Interviewer: The target is a bacterial toxin with this sequence: MKQIRFNQDKNKKLKLTRGISFDEIAEIIKKVKTTTIEHPNKERYPKQRILLAKIRNHIYAVPFVEEVEYIFLKTIYPSEKYTKKLLKVK

The starting binder is a nanobody: QVQLVESGGGLVQAGGSLRLSCAASESFFSLEDMGWFRQAPGPEREFVATIELERGFPYYRNSVKGRFTISRDNAKNTVYLQMNNMKPEDTAVYYCAADRPNDYTPSLSDLYWGQGTQVTVSS

Computed backbone of the complex, before any changes:
Amino acid sequence: MKQIRFNQDKNKKLKLTRGISFDEIAEIIKKVKTTTIEHPNKERYPKQRILLAKIRNHIYAVPFVEEVEYIFLKTIYPSEKYTKKLLKVK
Amino acid sequence: QVQLVESGGGLVQAGGSLRLSCAASESFFSLEDMGWFRQAPGPEREFVATIELERGFPYYRNSVKGRFTISRDNAKNTVYLQMNNMKPEDTAVYYCAADRPNDYTPSLSDLYWGQGTQVTVSS
Repeated sequence: MKQIRFNQDKNKKLKLTRGISFDEIAEIIKKVKTTTIEHPNKERYPKQRILLAKIRNHIYAVPFVEEVEYIFLKTIYPSEKYTKKLLKVK
Repeated sequence: QVQLVESGGGLVQAGGSLRLSCAASESFFSLEDMGWFRQAPGPEREFVATIELERGFPYYRNSVKGRFTISRDNAKNTVYLQMNNMKPEDTAVYYCAADRPNDYTPSLSDLYWGQGTQVTVSS
């Protein structure tokens, strides 16, 4: 399993203003296999892929860059598309 | 600096509803997250709900999820917090808050804050 890295200042902001953190994402990645998809905006983010993580009945999208020894998490935002698709929310 | 003007607080019976508004002095284009924190008697303000203004993604404290709804009106540079099924523990001063893209925000003091509006839920 590759090492998980992220910007500590961004993690503080996510906790502060969004109530969600990379620490939570790292714990999910360690416990379960997560789905990975292509980034929908490859023109702006050509090196990024997206982890889909379930947190409290919602799917969150986590853009990341993969390096040889680690993955680097960029941000966290909710995905209504994948919440409906993967959790059968009507 | 960004100025935030709150309105809509007041007294409500348990189970009732209130709607808070916060108008920003700047276009939402210059802001990243905007929303609400609250402070009950006690030491710290707590996160309630925010919206990421670029894409409209909402984020909620677990204890309010399903009861509170955050929304925005881009034309008025205003966010709204619809608070339904209110409980006595929701009693607090509610503060509007915002930050900018690329701001260094390691703590609550780094956010832009409104002056606060009192919300009281009687049992």

Numbering runs sequentially along each chain, not by an antibody scheme. How does the nanobody sit?

Designer: Every structure here is computed, and every binding outcome is a prediction from a modelled interface, not a measurement. The nanobody lies along a helical stretch of the toxin, Asp9 to Arg18. CDR1 meets its positive charges, CDR3 runs alongside it, and CDR2 reaches a toxin loop at Ile76, Tyr77 and Pro78. Framework Phe47 rests on the helix's end. Each mutant is compared with the parent sequence, the best design so far.

Interviewer: Does Glu32→Asp, in CDR1, bind more tightly or more loosely than the parent?

Designer: More loosely, by prediction. Glu32 forms salt bridges with the toxin's Lys13 and Arg18, whereas the mutant has no reliable pose. Aspartate keeps the charge but is one carbon shorter, so reach probably matters.

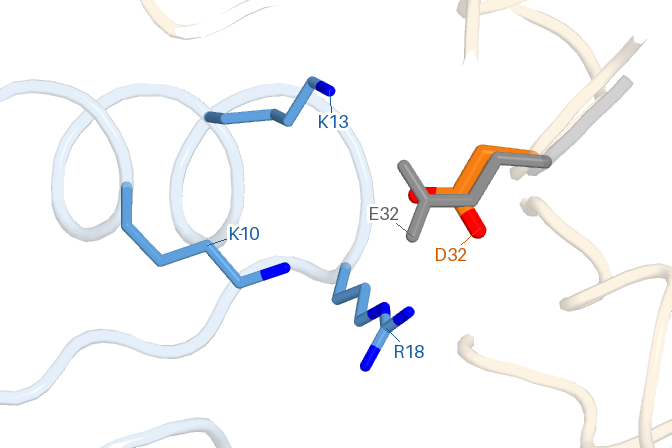
Glu32→Asp near toxin Lys10, Lys13 and Arg18, with the old side chain gray, the new one orange and target residues blue. In every panel, a dashed line is a polar contact in that particular model; the text follows the consensus of the predictions, so the two can differ.

Interviewer: Is the effect of Tyr104→Leu, in CDR3, positive, negative or null?

Designer: Negative, as modelled. Tyr104 lies against the toxin's Asp9, and with leucine the binder's placement becomes uncertain. A broad ring with a polar tip may suit that charged neighbor better.

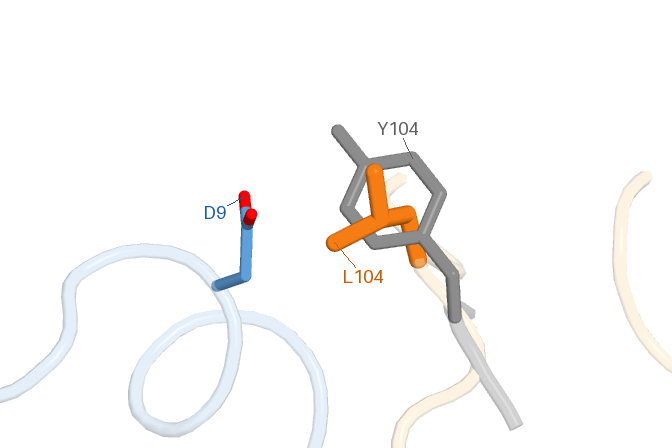
Tyr104→Leu beside toxin Asp9.

Interviewer: True or false: Leu108→Met, also in CDR3, boosts affinity.

Designer: False; predicted affinity goes down. Leu108 makes a hydrophobic contact with the toxin's Leu16, and the mutant doesn't dock convincingly. Methionine is also nonpolar, but its flexible, unbranched chain may fit less snugly.

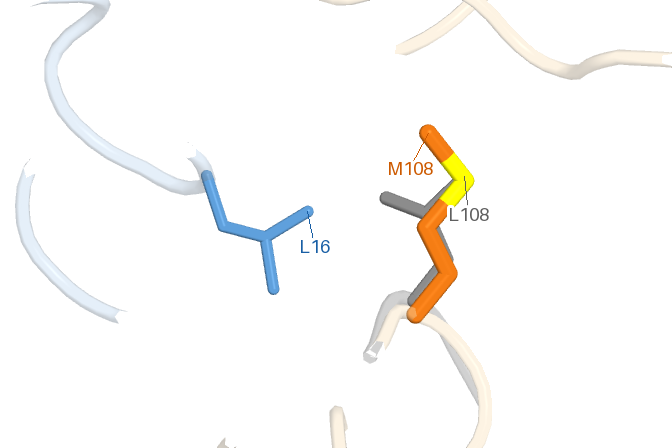
Leu108→Met beside toxin Leu16.

Interviewer: Does binding rise after Asp33→Gln, in CDR1?

Designer: No, it is predicted to fall. Asp33 touches and hydrogen-bonds to the toxin's Thr17 and pairs with Arg18. No dependable pose emerges with glutamine, which is longer and neutral and cannot form that salt bridge.

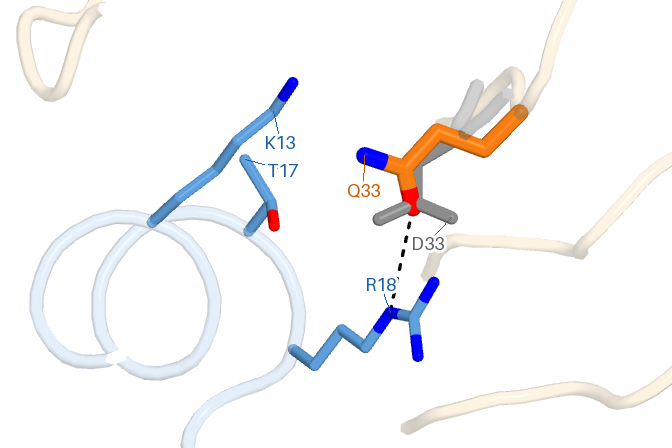
Asp33→Gln near toxin Lys13, Thr17 and Arg18.

Interviewer: What is the net effect of Tyr59→Glu, in CDR2?

Designer: A predicted loss. Tyr59 rests against the toxin's Arg18, Tyr77 and Pro78, and hydrogen-bonds to Arg18 and the Ile76 backbone. The mutant's position is unresolved. Glutamate could in principle pair with arginine, but apparently that cannot replace the ring.

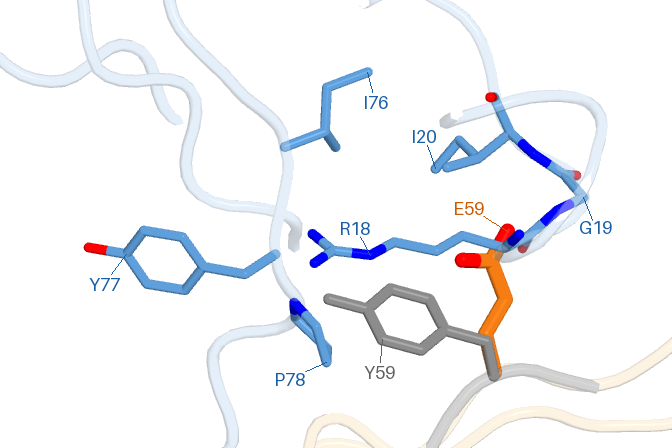
Tyr59→Glu laid onto the parent's pose, near toxin Arg18, Ile76, Tyr77 and Pro78.

Interviewer: Does Thr105→Leu, in CDR3, tighten or loosen binding?

Designer: It loosens it in the model. Thr105 only grazes the toxin's Lys13 and Leu16, yet leucine leaves no trustworthy arrangement. Such slight contacts don't explain the result.

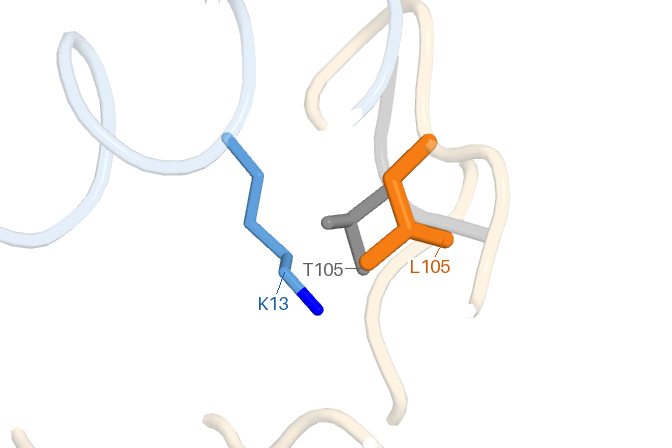
Thr105→Leu beside toxin Lys13.

Interviewer: Is Phe57→Val, in CDR2, positive, negative or neutral for affinity?

Designer: The prediction is negative. Phe57 leans on the toxin's Tyr77 and Pro78, and the mutant finds no clear seat. Valine is hydrophobic but probably lacks the flat surface to cover those rings.

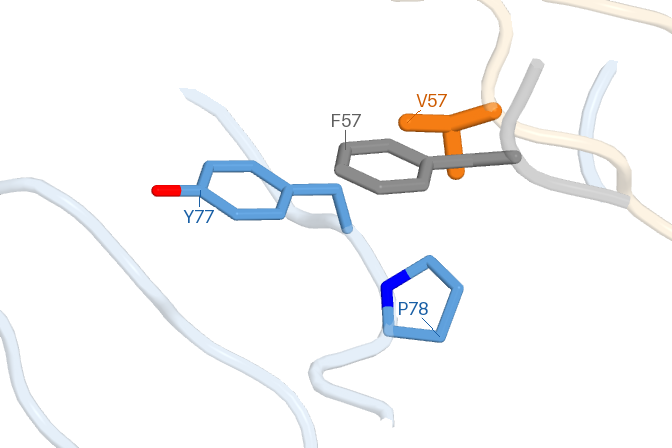
Phe57→Val beside toxin Tyr77 and Pro78.

Interviewer: True or false: Glu52→Tyr, in CDR2, improves affinity.

Designer: False; computed affinity drops. Glu52 just brushes the toxin's Arg18 and Tyr77. With tyrosine the complex is poorly defined, and the contacts offer no clear reason.

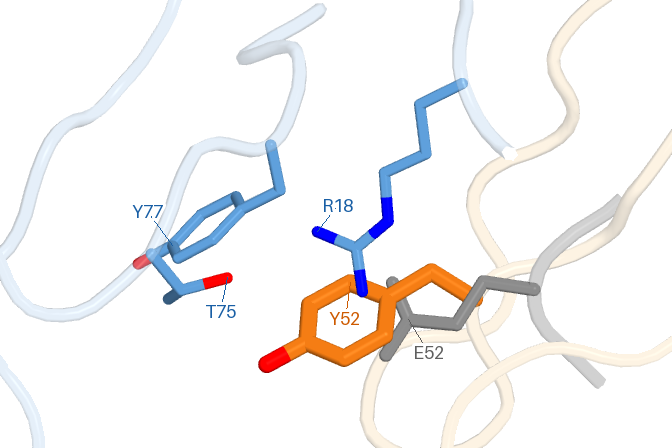
Glu52→Tyr near toxin Arg18, Thr75 and Tyr77.

Interviewer: Does binding rise with Tyr59→Thr?

Designer: No, the model has it falling, with no settled pose. Threonine keeps a hydroxyl, but likely holds it too close to the backbone to reach the toxin's Arg18 and Ile76 as tyrosine does.

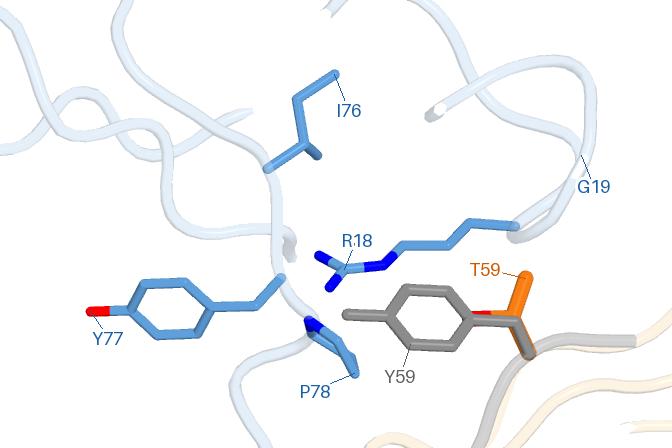
Tyr59→Thr laid onto the parent's pose, near toxin Arg18, Ile76, Tyr77 and Pro78.

Interviewer: What is the net result of Phe57→Arg?

Designer: An expected loss in binding, and the docking is uncertain. Arginine is large enough to reach the toxin's Tyr77 and Pro78, but is flexible and charged. Taken with valine, this suggests the site prefers an aromatic ring.

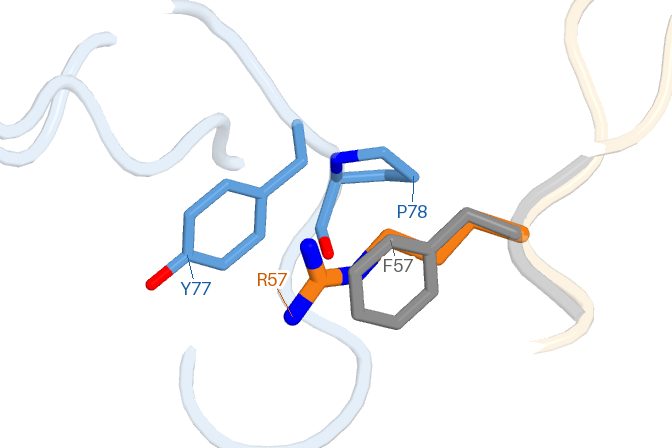
Phe57→Arg laid onto the parent's pose, beside toxin Tyr77 and Pro78.

Interviewer: Is Tyr59→Leu tighter or looser than the parent?

Designer: Looser, as predicted, without a credible pose. Leucine offers nonpolar bulk for the toxin's Tyr77 and Pro78, but its side chain cannot hydrogen-bond. Hydrophobicity alone seems insufficient.

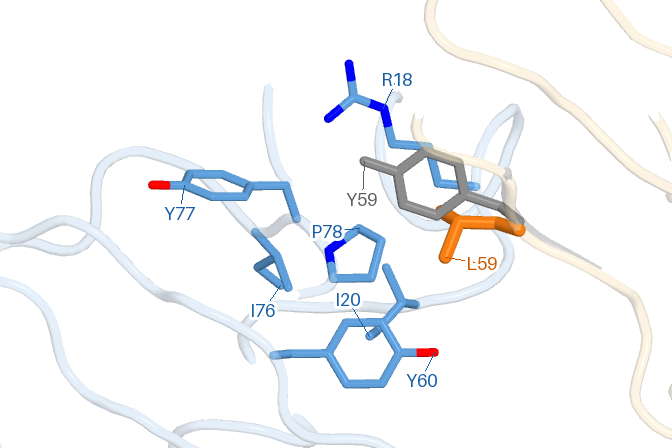
Tyr59→Leu laid onto the parent's pose, near toxin Arg18, Ile76, Tyr77 and Pro78.

Interviewer: And Tyr59→Ser: positive, negative or null?

Designer: Negative in the prediction, with placement again in doubt. Serine is too small to span the toxin's Arg18 and its loop. All these replacements suggest that tyrosine contributes packing and hydrogen bonding together. The starting design is still the parent.

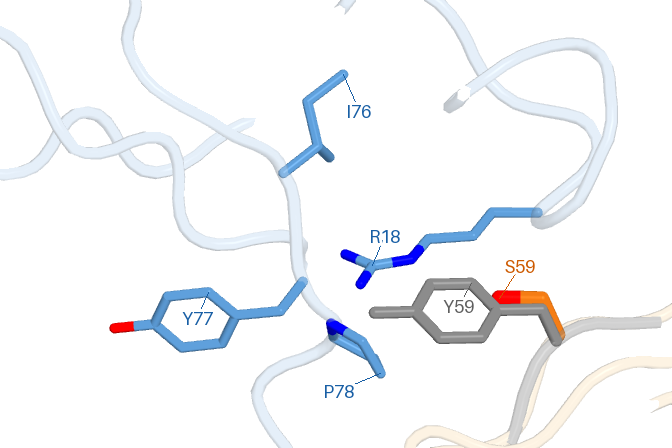
Tyr59→Ser laid onto the parent's pose, near toxin Arg18, Ile76, Tyr77 and Pro78.

Interviewer: True or false: Asp99→Leu, in CDR3, boosts affinity.

Designer: True, predicted affinity goes up. Asp99 has a salt bridge with the toxin's Lys13, while leucine packs against that lysine, whose stem is nonpolar. The binder's Thr105 gains a hydrogen bond to toxin Asp9 and a contact with Lys12, and its Pro106 meets toxin Lys13, though its Leu111 leaves toxin Thr17. CDR3 seems to resettle in a way that outweighs the lost charge pair. This mutant becomes the parent sequence.

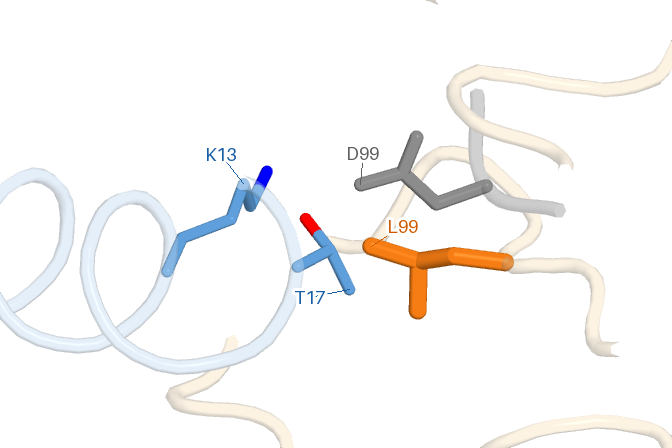
Asp99→Leu near toxin Lys13 and Thr17.

Interviewer: Does binding rise if that position then goes Leu99→Val?

Designer: Yes, it rises in the model. Leucine's contact with the toxin's Lys13 gives way to valine's with Thr17. The backbones of the binder's Arg100 and Pro101 now hydrogen-bond to toxin Lys13, and its Glu32 gains a salt bridge with toxin Lys10. Binder Thr105 loses its new contacts, and binder Asn62 a hydrogen bond to toxin Arg56. The smaller side chain may let the loop close around the lysine. Val99 is carried forward.

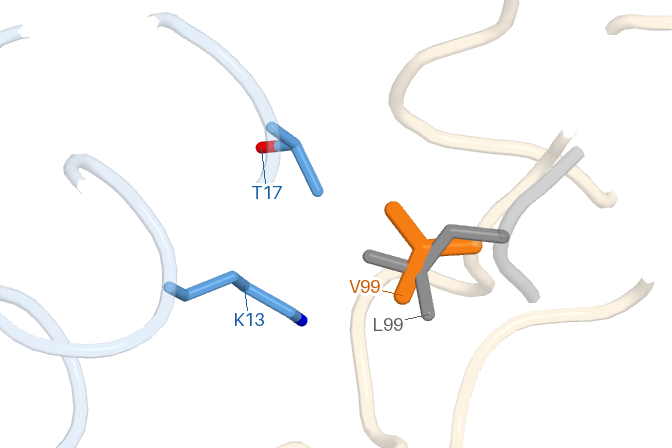
Leu99→Val near toxin Lys13 and Thr17.

Interviewer: What is the net effect of Glu52→Trp on that parent?

Designer: A large predicted gain. In this parent, Glu52 touches the toxin's Arg18 and forms a salt bridge with it. Tryptophan gives up the bridge but lies against both Arg18 and Tyr77. Binder Asp33 adds packing with toxin Arg18, and binder Tyr59 with toxin Ile20, while Val99 comes off toxin Thr17. The broad indole plausibly suits both arginine and an aromatic neighbor. Yet tyrosine here fared worse on the starting design, so either the particular ring or the change at 99 could matter. Trp52 joins the parent sequence.

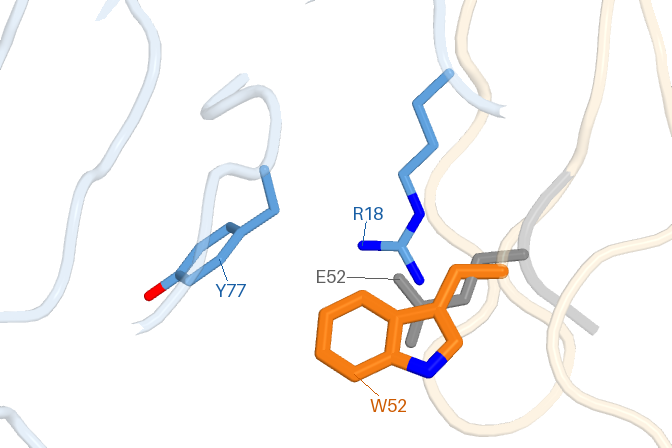
Glu52→Trp beside toxin Arg18 and Tyr77.

Interviewer: Does Tyr104→Gly bind more tightly or more loosely than this parent?

Designer: Far more loosely, by prediction, and no convincing pose remains. Glycine removes the ring that rests on the toxin's Asp9 and may make CDR3 floppier. Since leucine also did worse, the ring itself probably matters. Tyr104 stays.

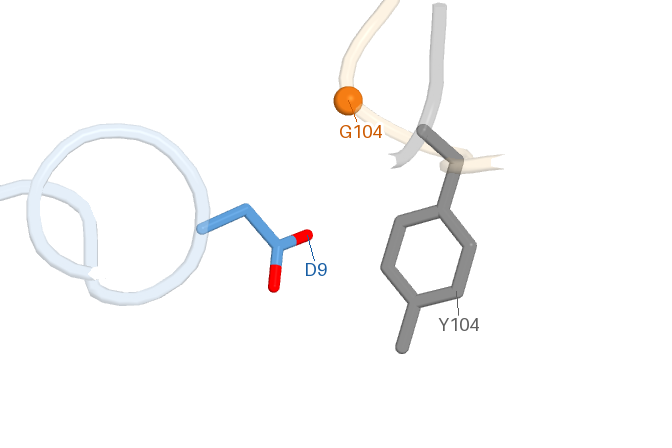
Tyr104→Gly laid onto the parent's pose, beside toxin Asp9.

Interviewer: Which design is best overall?

Designer: The one carrying Glu52→Trp and Asp99→Val: QVQLVESGGGLVQAGGSLRLSCAASESFFSLEDMGWFRQAPGPEREFVATIWLERGFPYYRNSVKGRFTISRDNAKNTVYLQMNNMKPEDTAVYYCAAVRPNDYTPSLSDLYWGQGTQVTVSS

It is predicted to bind far better than the start, with a confidently modelled interface. In this complex, Val99 packs against the toxin's Lys13.

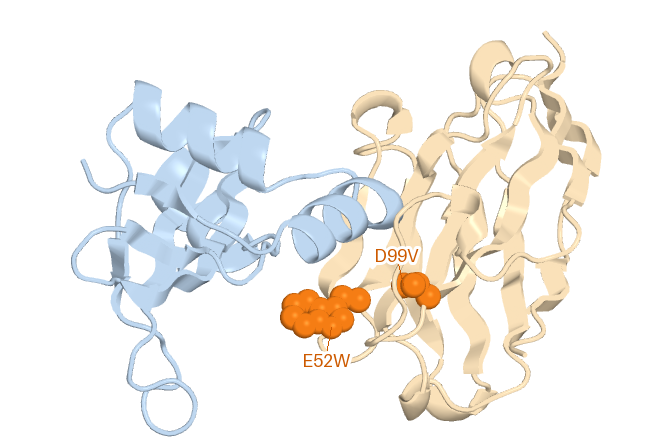
The whole final complex, with the target pale blue, the binder pale orange and the side chains that differ from the start as orange spheres.

Interviewer: What does this target want from a binder?

Designer: The predictions favor acids in CDR1: Glu32 reaching the toxin's Lys10, Lys13 and Arg18, and Asp33 engaging Thr17 and Arg18. In CDR2 they favor Trp52, Phe57 and Tyr59, whose rings cover the toxin's Arg18, Tyr77 and Pro78, with Tyr59 adding hydrogen bonds. In CDR3 they favor a small hydrophobic residue at 99, with the nearby backbone hydrogen-bonding to toxin Lys13, plus Tyr104 against toxin Asp9 and Leu108 against toxin Leu16.

They disfavor shortening the acid at 32, replacing the acid at 33, removing the rings at 57, 59 or 104, and putting leucine at 105 or methionine at 108. Nor is every salt bridge worth keeping: at 52 and 99, well-fitting nonpolar side chains are predicted to do better.